# Shaping a minibinder against a Clostridium AAA-ATPase-like protein

The surface covered by this binder is a largely hydrophobic patch of helices, bordered by loops and a few charged side chains. It belongs to an AAA-ATPase-like domain-containing protein from Clostridium, and the starting design is a helical minibinder of 66 residues.

Target sequence: MKVYGNIQPLIELVGTILGDLSNRDLIKMDEKNIKMILLTLLGVDSTYFIKSEDDNNKGYVDIMIKRKIQFKDITKFQWIIELKYIKESDKNTLEKVKEEGLKQLKGYAESKMVKEELGTDNLKKALVIVVGKKDIYTVEL

Starting design: MTRRERKLAKIVEPRSERVRAVARSQGGTPENLAIAEKTIELALADPVKHARAIVGERYLEWVDRQ

Predicted starting complex, target first:
């Protein structure tokens, strides 16, 4: 995620990993695998705190990317990311899933939890939808 | 290999076990393990591209000063 708040370089890396999994016939894909891809990619670097929804924080946004104090002079944006996975056979539901995901993302952005953790300064909000094994759609609020 | 690339690799190498540990903690499925190994492979093969994608150009400049 660049100084300019562009998520596309990260999405490109996600696509590379998805392609590798597809080539290996590792075919059981769901939203948890997409989250794992993002968590591992973001976890290689230490300039952000990465938080995610799990059983202990139900109702939490899928991925939260919080700036670290020691890197405030080289990072600018923080992020919340909502993830959706659509099977290829359900690709005709894309617009409905997009509508529902944006509503969820807006609710998270306005929530007390996100405001207390991240504030509203330089907060980027993205919905990432993976369809099948290779198509990735990104919508920002 | 450039000096910047060597500095980034030194940051990434110790992180590799943490990334693998995350994959195992999530069940150690073939998918999760493959994701972890591919992520490490990409980050070590082109550390500048990875760092630019995840953080940005100012991070690369910071690395140069280290």
């Amino acid at each position: 995620m660049k100084v300019y708040g562009n998520i596309q370089p990260l999405i490109e890396l996600v696509g590379t990993i998805l392609g590798d999994l597809s080539n290996r016939d590792l075919i059981k894909m769901d939203e948890k695998n997409i989250k794992m891809i993002l968590l591992t990619l973001l976890g290689v670097d230490s300039t952000y705190f990465i938080k995610s929804e799990d059983d202990n924080n139900k109702g939490y946004v899928d991925i939260m990317i919080k700036r670290k104090i020691q890197f405030k002079d080289i990072t600018k944006f923080q992020w919340i990311i909502e993830l959706k996975y659509i099977k290829e056979s359900d690709k005709n539901t894309l617009e409905k899933v997009k509508e529902e995901g944006l509503k969820q993302l807006k609710g998270y952005a306005e929530s007390k939890m996100v405001k207390e953790e991240l504030g509203t300064d330089n907060l980027k909000k993205a919905l990432v939808i993976v369809v099948g094994k290779k198509d990735i759609y990104t919508v920002e609020l | 290999m450039t000096r910047r690339e060597r500095k980034l690799a030194k940051i990434v190498e110790p992180r590799s076990e943490r990334v693998r540990a995350v994959a195992r903690s999530q069940g150690g499925t073939p998918e999760n393990l493959a994701i972890a190994e591919k992520t490490i492979e990409l980050a070590l093969a082109d550390p500048v591209k990875h760092a630019r994608a995840i953080v940005g150009e100012r991070y690369l400049e910071w690395v140069d000063r280290q």

All structures and outcomes here are computed predictions, and none has been tested experimentally. Each design adds substitutions to the best design so far and is compared with it.

## H50F

Binding after H50F is predicted to be about the same. The binder's His50, in helix 3, lies against target Leu41 and Val44 and hydrogen bonds to the Leu41 backbone. Phenylalanine gives up that bond but also reaches target Leu13, while binder Thr39 loses its hydrogen bond to target Thr40. Gains and losses may cancel, and the starting design stays.

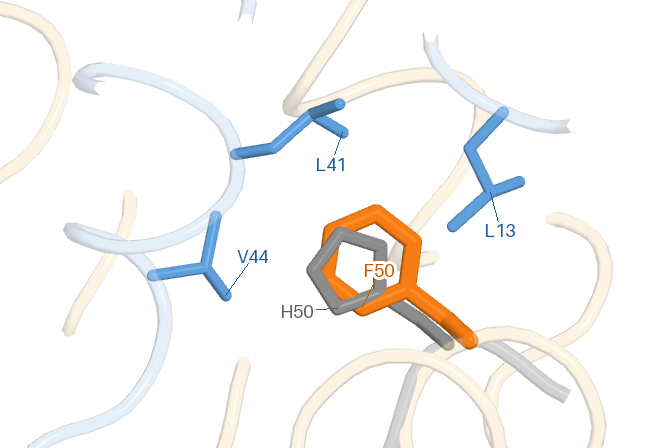
H50F beside target Leu13, Leu41 and Val44, with the old side chain gray, the new one orange and target residues blue. Each close-up shows one of several predicted models, with close polar atoms joined by dashes; some don't hold up in repeat predictions, and the text doesn't count them.

## T39V

Versus the starting design, T39V is expected to bind about equally well. In binder helix 2, valine replaces threonine's hydroxyl with a methyl group, keeping contact with target Thr40 and Leu41 but losing the hydrogen bond to Thr40. That bond appears dispensable, but the substitution is not kept.

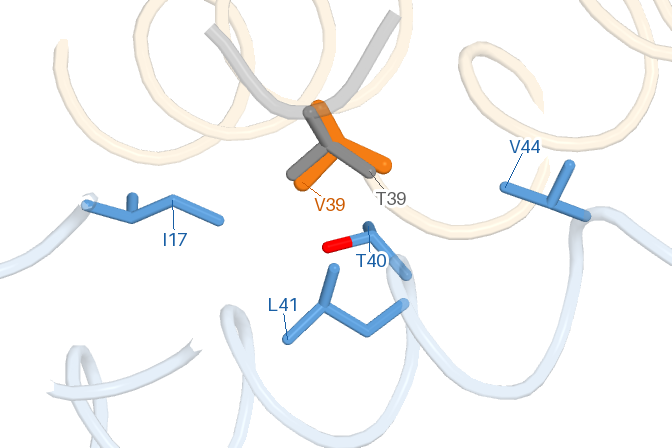
T39V with target Ile17, Thr40, Leu41 and Val44.

## R58H

Predicted affinity shows no real change with R58H. In binder helix 4, arginine and histidine both rest against target Val3 and Ile74. These nonpolar partners probably have little use for arginine's charge. Arg58 remains.

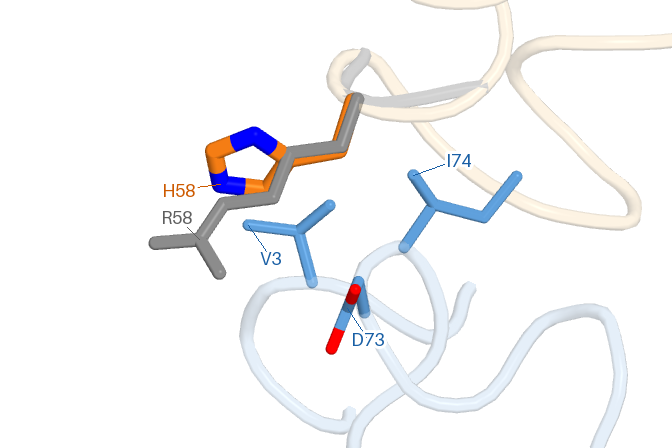
R58H with target Val3, Asp73 and Ile74.

## Y59F

Modelled binding after Y59F is essentially unchanged. Removing the hydroxyl from this helix 4 residue costs a hydrogen bond to target Asp45, while the ring still meets target Thr47 and Ile74. The bond seems to add little, and Tyr59 stays.

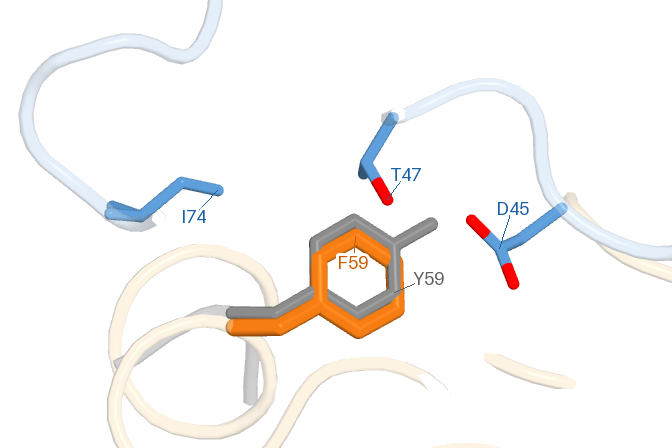
Y59F with target Asp45, Thr47 and Ile74.

## V22F and T39V

Versus the starting design, V22F with T39V is predicted to bind better. Val22, in binder helix 1, only grazes target Met36, whereas phenylalanine spreads across target Met36, Leu39 and Thr40. Binder Val39 again keeps its neighbours without the hydrogen bond.

Since T39V alone made little difference, the added nonpolar contact at position 22 is the likely source of the gain, although V22F is not tested by itself. Both substitutions are carried forward.

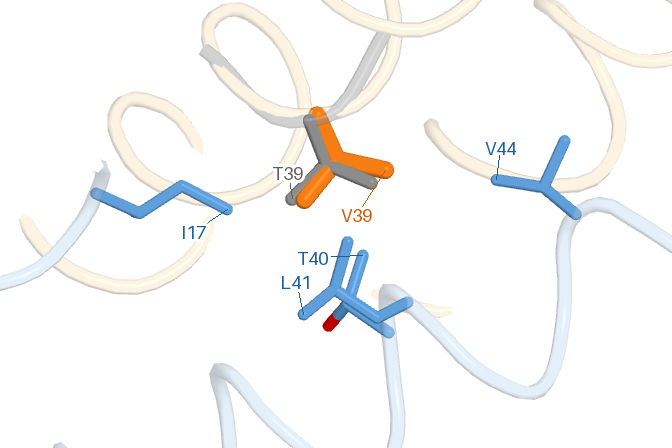
T39V with target Ile17, Thr40, Leu41 and Val44.

## A36Y and V39I

Predicted affinity falls sharply with A36Y and V39I, both in binder helix 2. Tyr36 presses against target Thr40, which alanine hardly reached, and Ile39 adds target Ile17 and Ile37 to its contacts with Thr40 and Leu41. The extra bulk may crowd a closely fitted helix, but neither substitution can be singled out. Both are discarded.

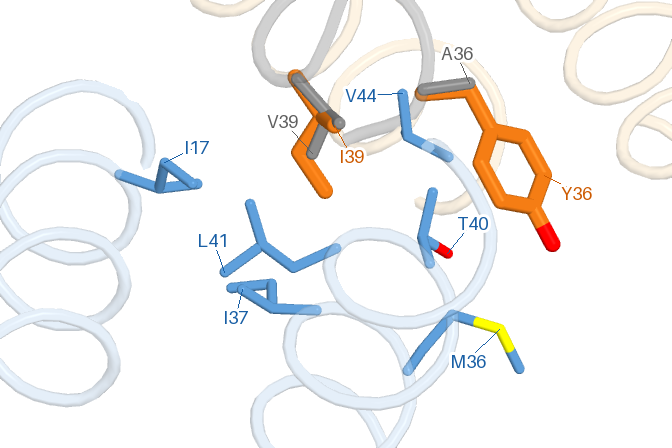
A36Y and V39I with target Ile17, Met36, Ile37, Thr40, Leu41 and Val44.

## R18K

Binding after R18K is computed to be much the same. Arg18, in binder helix 1, only brushes target Gly43 and Ser46 in this model, and lysine makes no lasting contact. There seems to be little to lose, and arginine is retained.

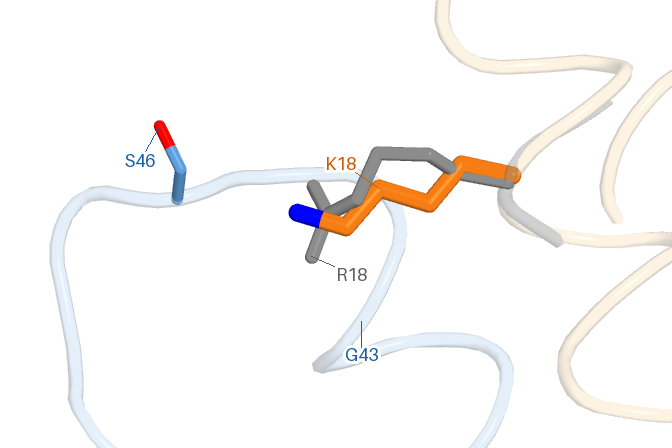
R18K with target Gly43 and Ser46.

## R18N

Versus the best design so far, R18N is predicted to bind about as well. The shorter, neutral asparagine also fails to engage the target, suggesting that neither length nor charge matters much here. Arg18 again stays.

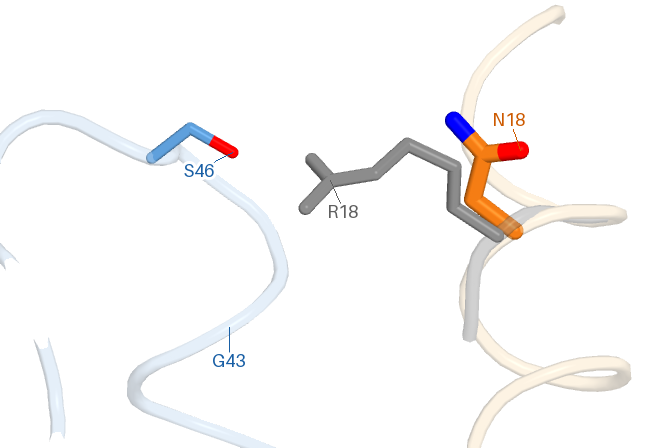
R18N with target Gly43 and Ser46.

## A53V

Expected affinity holds steady with A53V. Ala53, in binder helix 3, touches target Pro9 and Leu13, while valine touches Pro9 and Leu10. Trading one leucine for another apparently offers no advantage, so alanine remains.

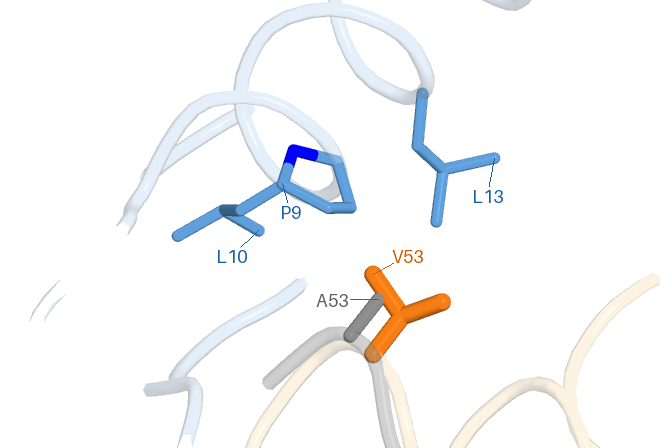
A53V with target Pro9, Leu10 and Leu13.

## H50F alongside Phe22 and Val39

Binding after H50F is now predicted to be stronger. In this background, binder His50 touches target Leu41 and Val44 without the backbone hydrogen bond it made at the start. Phenylalanine keeps both neighbours and adds target Leu13, which binder Ile54 now meets too.

The ring may therefore gain hydrophobic contact without sacrificing a bond, which would explain why the same substitution was neutral earlier. Phe50 is carried forward.

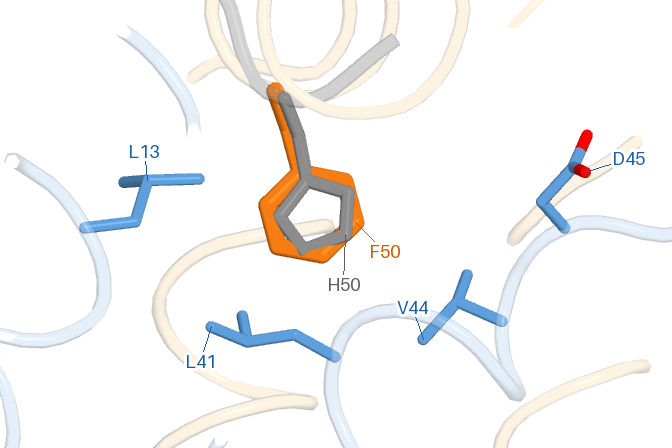
H50F with target Leu13, Leu41, Val44 and Asp45.

## V55L

Versus the best design so far, V55L is expected to bind worse. Val55, in binder helix 3, lies against target Asp45 and Thr47, and its backbone hydrogen bonds to that of target Lys2 and Val3. Leucine exchanges Thr47 for Tyr48 and loses those bonds, perhaps because its longer side chain displaces the backbone. Val55 stays.

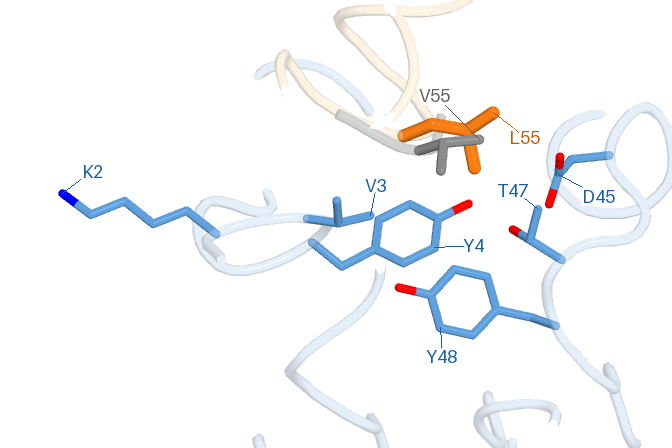
V55L with target Lys2, Val3, Tyr4, Asp45, Thr47 and Tyr48.

## F50L

Predicted affinity declines with F50L. Of the ring's target partners, Leu13, Leu41 and Val44, leucine retains only Val44, and binder Ile54 loses Leu13 and Leu41 as well. A new salt bridge from binder Arg15 to target Asp45 does not make up the difference. The site seems to need the ring's reach as well as its hydrophobicity, and Phe50 remains.

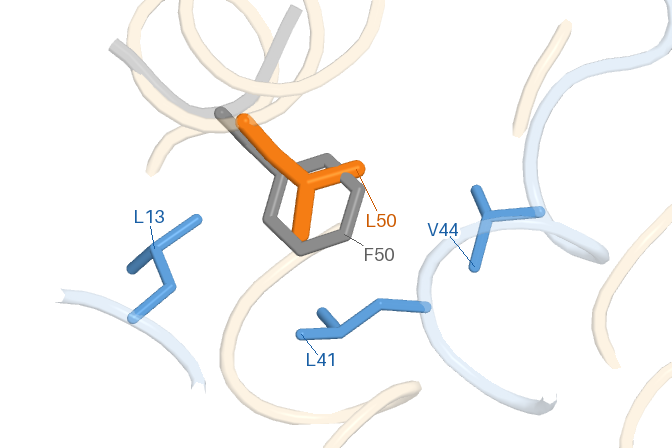
F50L with target Leu13, Leu41 and Val44.

## A51F

Modelled binding after A51F is stronger. Ala51, in binder helix 3, has no persistent contact with the target, but phenylalanine reaches target Val44. Binder Ile54 also gains target Val44 and Asp45 while leaving Leu13. A larger nonpolar side chain may help seat this helix around Val44. Phe51 is carried forward.

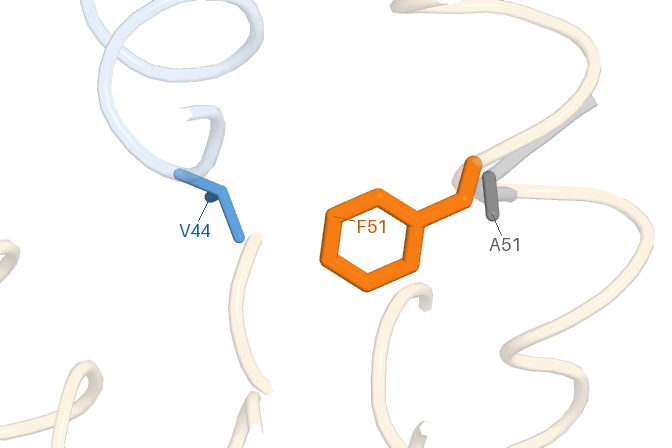
A51F with target Val44.

## G56L and E57Y

Versus the best design so far, G56L with E57Y is predicted to bind worse. The binder's Gly56, in a loop, and Glu57, in helix 4, only skim target Met1. Leu56 meets target Ile7 and Trp79 and forms a backbone hydrogen bond with Gly5, while Tyr57 meets target Tyr4, Ile74, Thr75 and Lys76.

Meanwhile, binder Arg58 loses target Ile74 and binder Trp62 loses target Phe71. The new contacts may come at the price of shifting helix 4, though the substitutions' effects cannot be separated. Neither is kept.

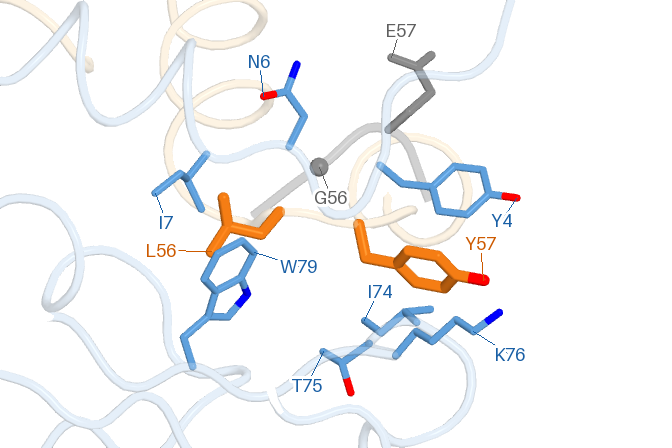
G56L and E57Y, with the old binder laid onto the new pose, near target Tyr4, Ile7, Ile74, Lys76 and Trp79.

## F51M

Predicted affinity is about level after F51M, although methionine only grazes target Val44 and Asp45. The ring's close contact with Val44 thus cannot fully explain the earlier gain over alanine, and nonpolar bulk may be enough. Phe51 is retained.

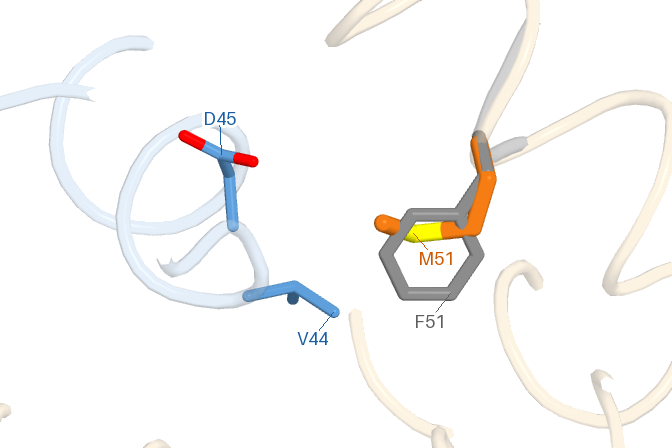
F51M with target Val44 and Asp45.

## G56R

Binding after G56R is predicted to be far weaker. Arginine extends from the binder loop to target Thr75 and Lys76, placing its positive charge near a lysine. Elsewhere, binder Arg18 loses hydrogen bonds it has by now formed with target Ser46 and the Val44 backbone.

Both designs that replace Gly56 fare worse, so the loop may depend on glycine's small size or backbone freedom. Gly56 stays.

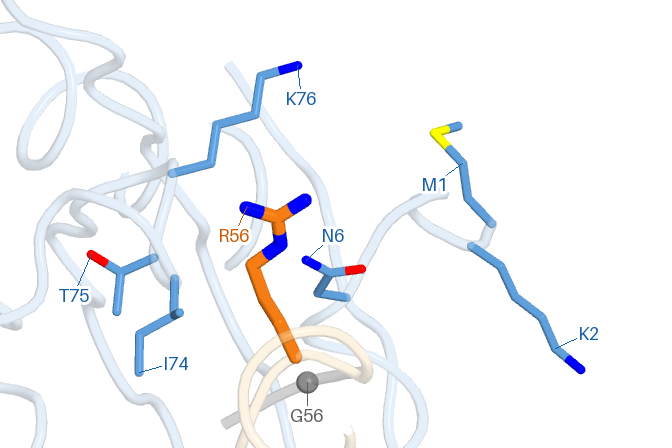
G56R with target Met1, Lys2, Asn6, Ile74, Thr75 and Lys76.

## E31V

Versus the best design so far, E31V is expected to bind about equally well. Glu31, in binder helix 2, touches target Ile27 and hydrogen bonds to Asn33 and the Lys28 backbone. Valine loses the bonds and makes only glancing contact. Bonds at this edge may be worth little more than bonds to water. Glu31 remains.

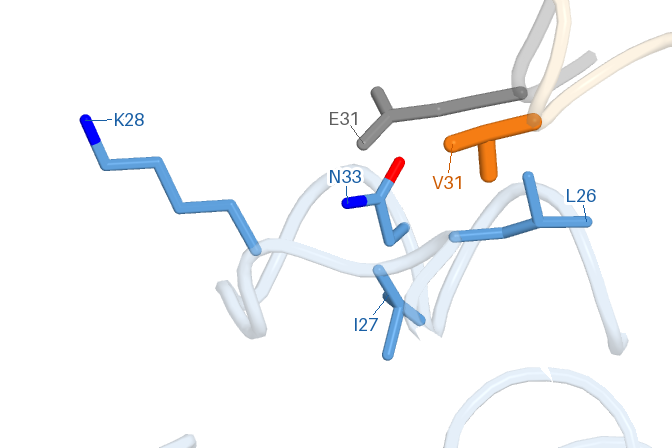
E31V with target Leu26, Ile27, Lys28 and Asn33.

## What the predictions favor

The best design overall carries V22F, T39V, H50F and A51F. It is predicted to bind far better than the starting design, and its interface is modelled with confidence.

Final design: MTRRERKLAKIVEPRSERVRAFARSQGGTPENLAIAEKVIELALADPVKFFRAIVGERYLEWVDRQ

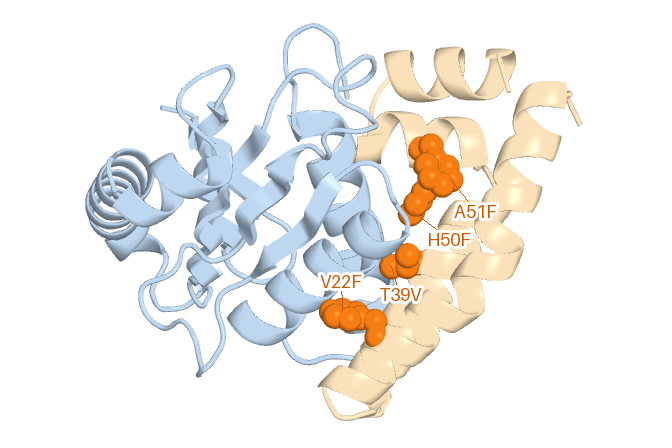
The final complex, with the target pale blue, the binder pale orange and side chains that differ from the start as orange spheres.

The predictions favor broad nonpolar coverage of the target's helices. Binder position 22 suits phenylalanine against target Met36, Leu39 and Thr40. Position 50 prefers phenylalanine to leucine, and in the improved background to histidine, spanning target Leu13, Leu41 and Val44. Position 51 accepts phenylalanine or methionine near Val44, and position 39 accepts valine or threonine.

Binder Ile35 and Ile54 extend this hydrophobic core, Lys38 forms a salt bridge with target Asp20, and Trp62 covers target Phe71 and Ile74, though none of these is varied. The side-chain hydrogen bonds of binder residues 31, 39 and 59 appear individually dispensable.

The changes to avoid are enlarging binder positions 36 and 39 together, lengthening Val55 to leucine, and replacing Gly56 with a bulky residue. Each reaches new target residues, yet each is predicted to weaken binding.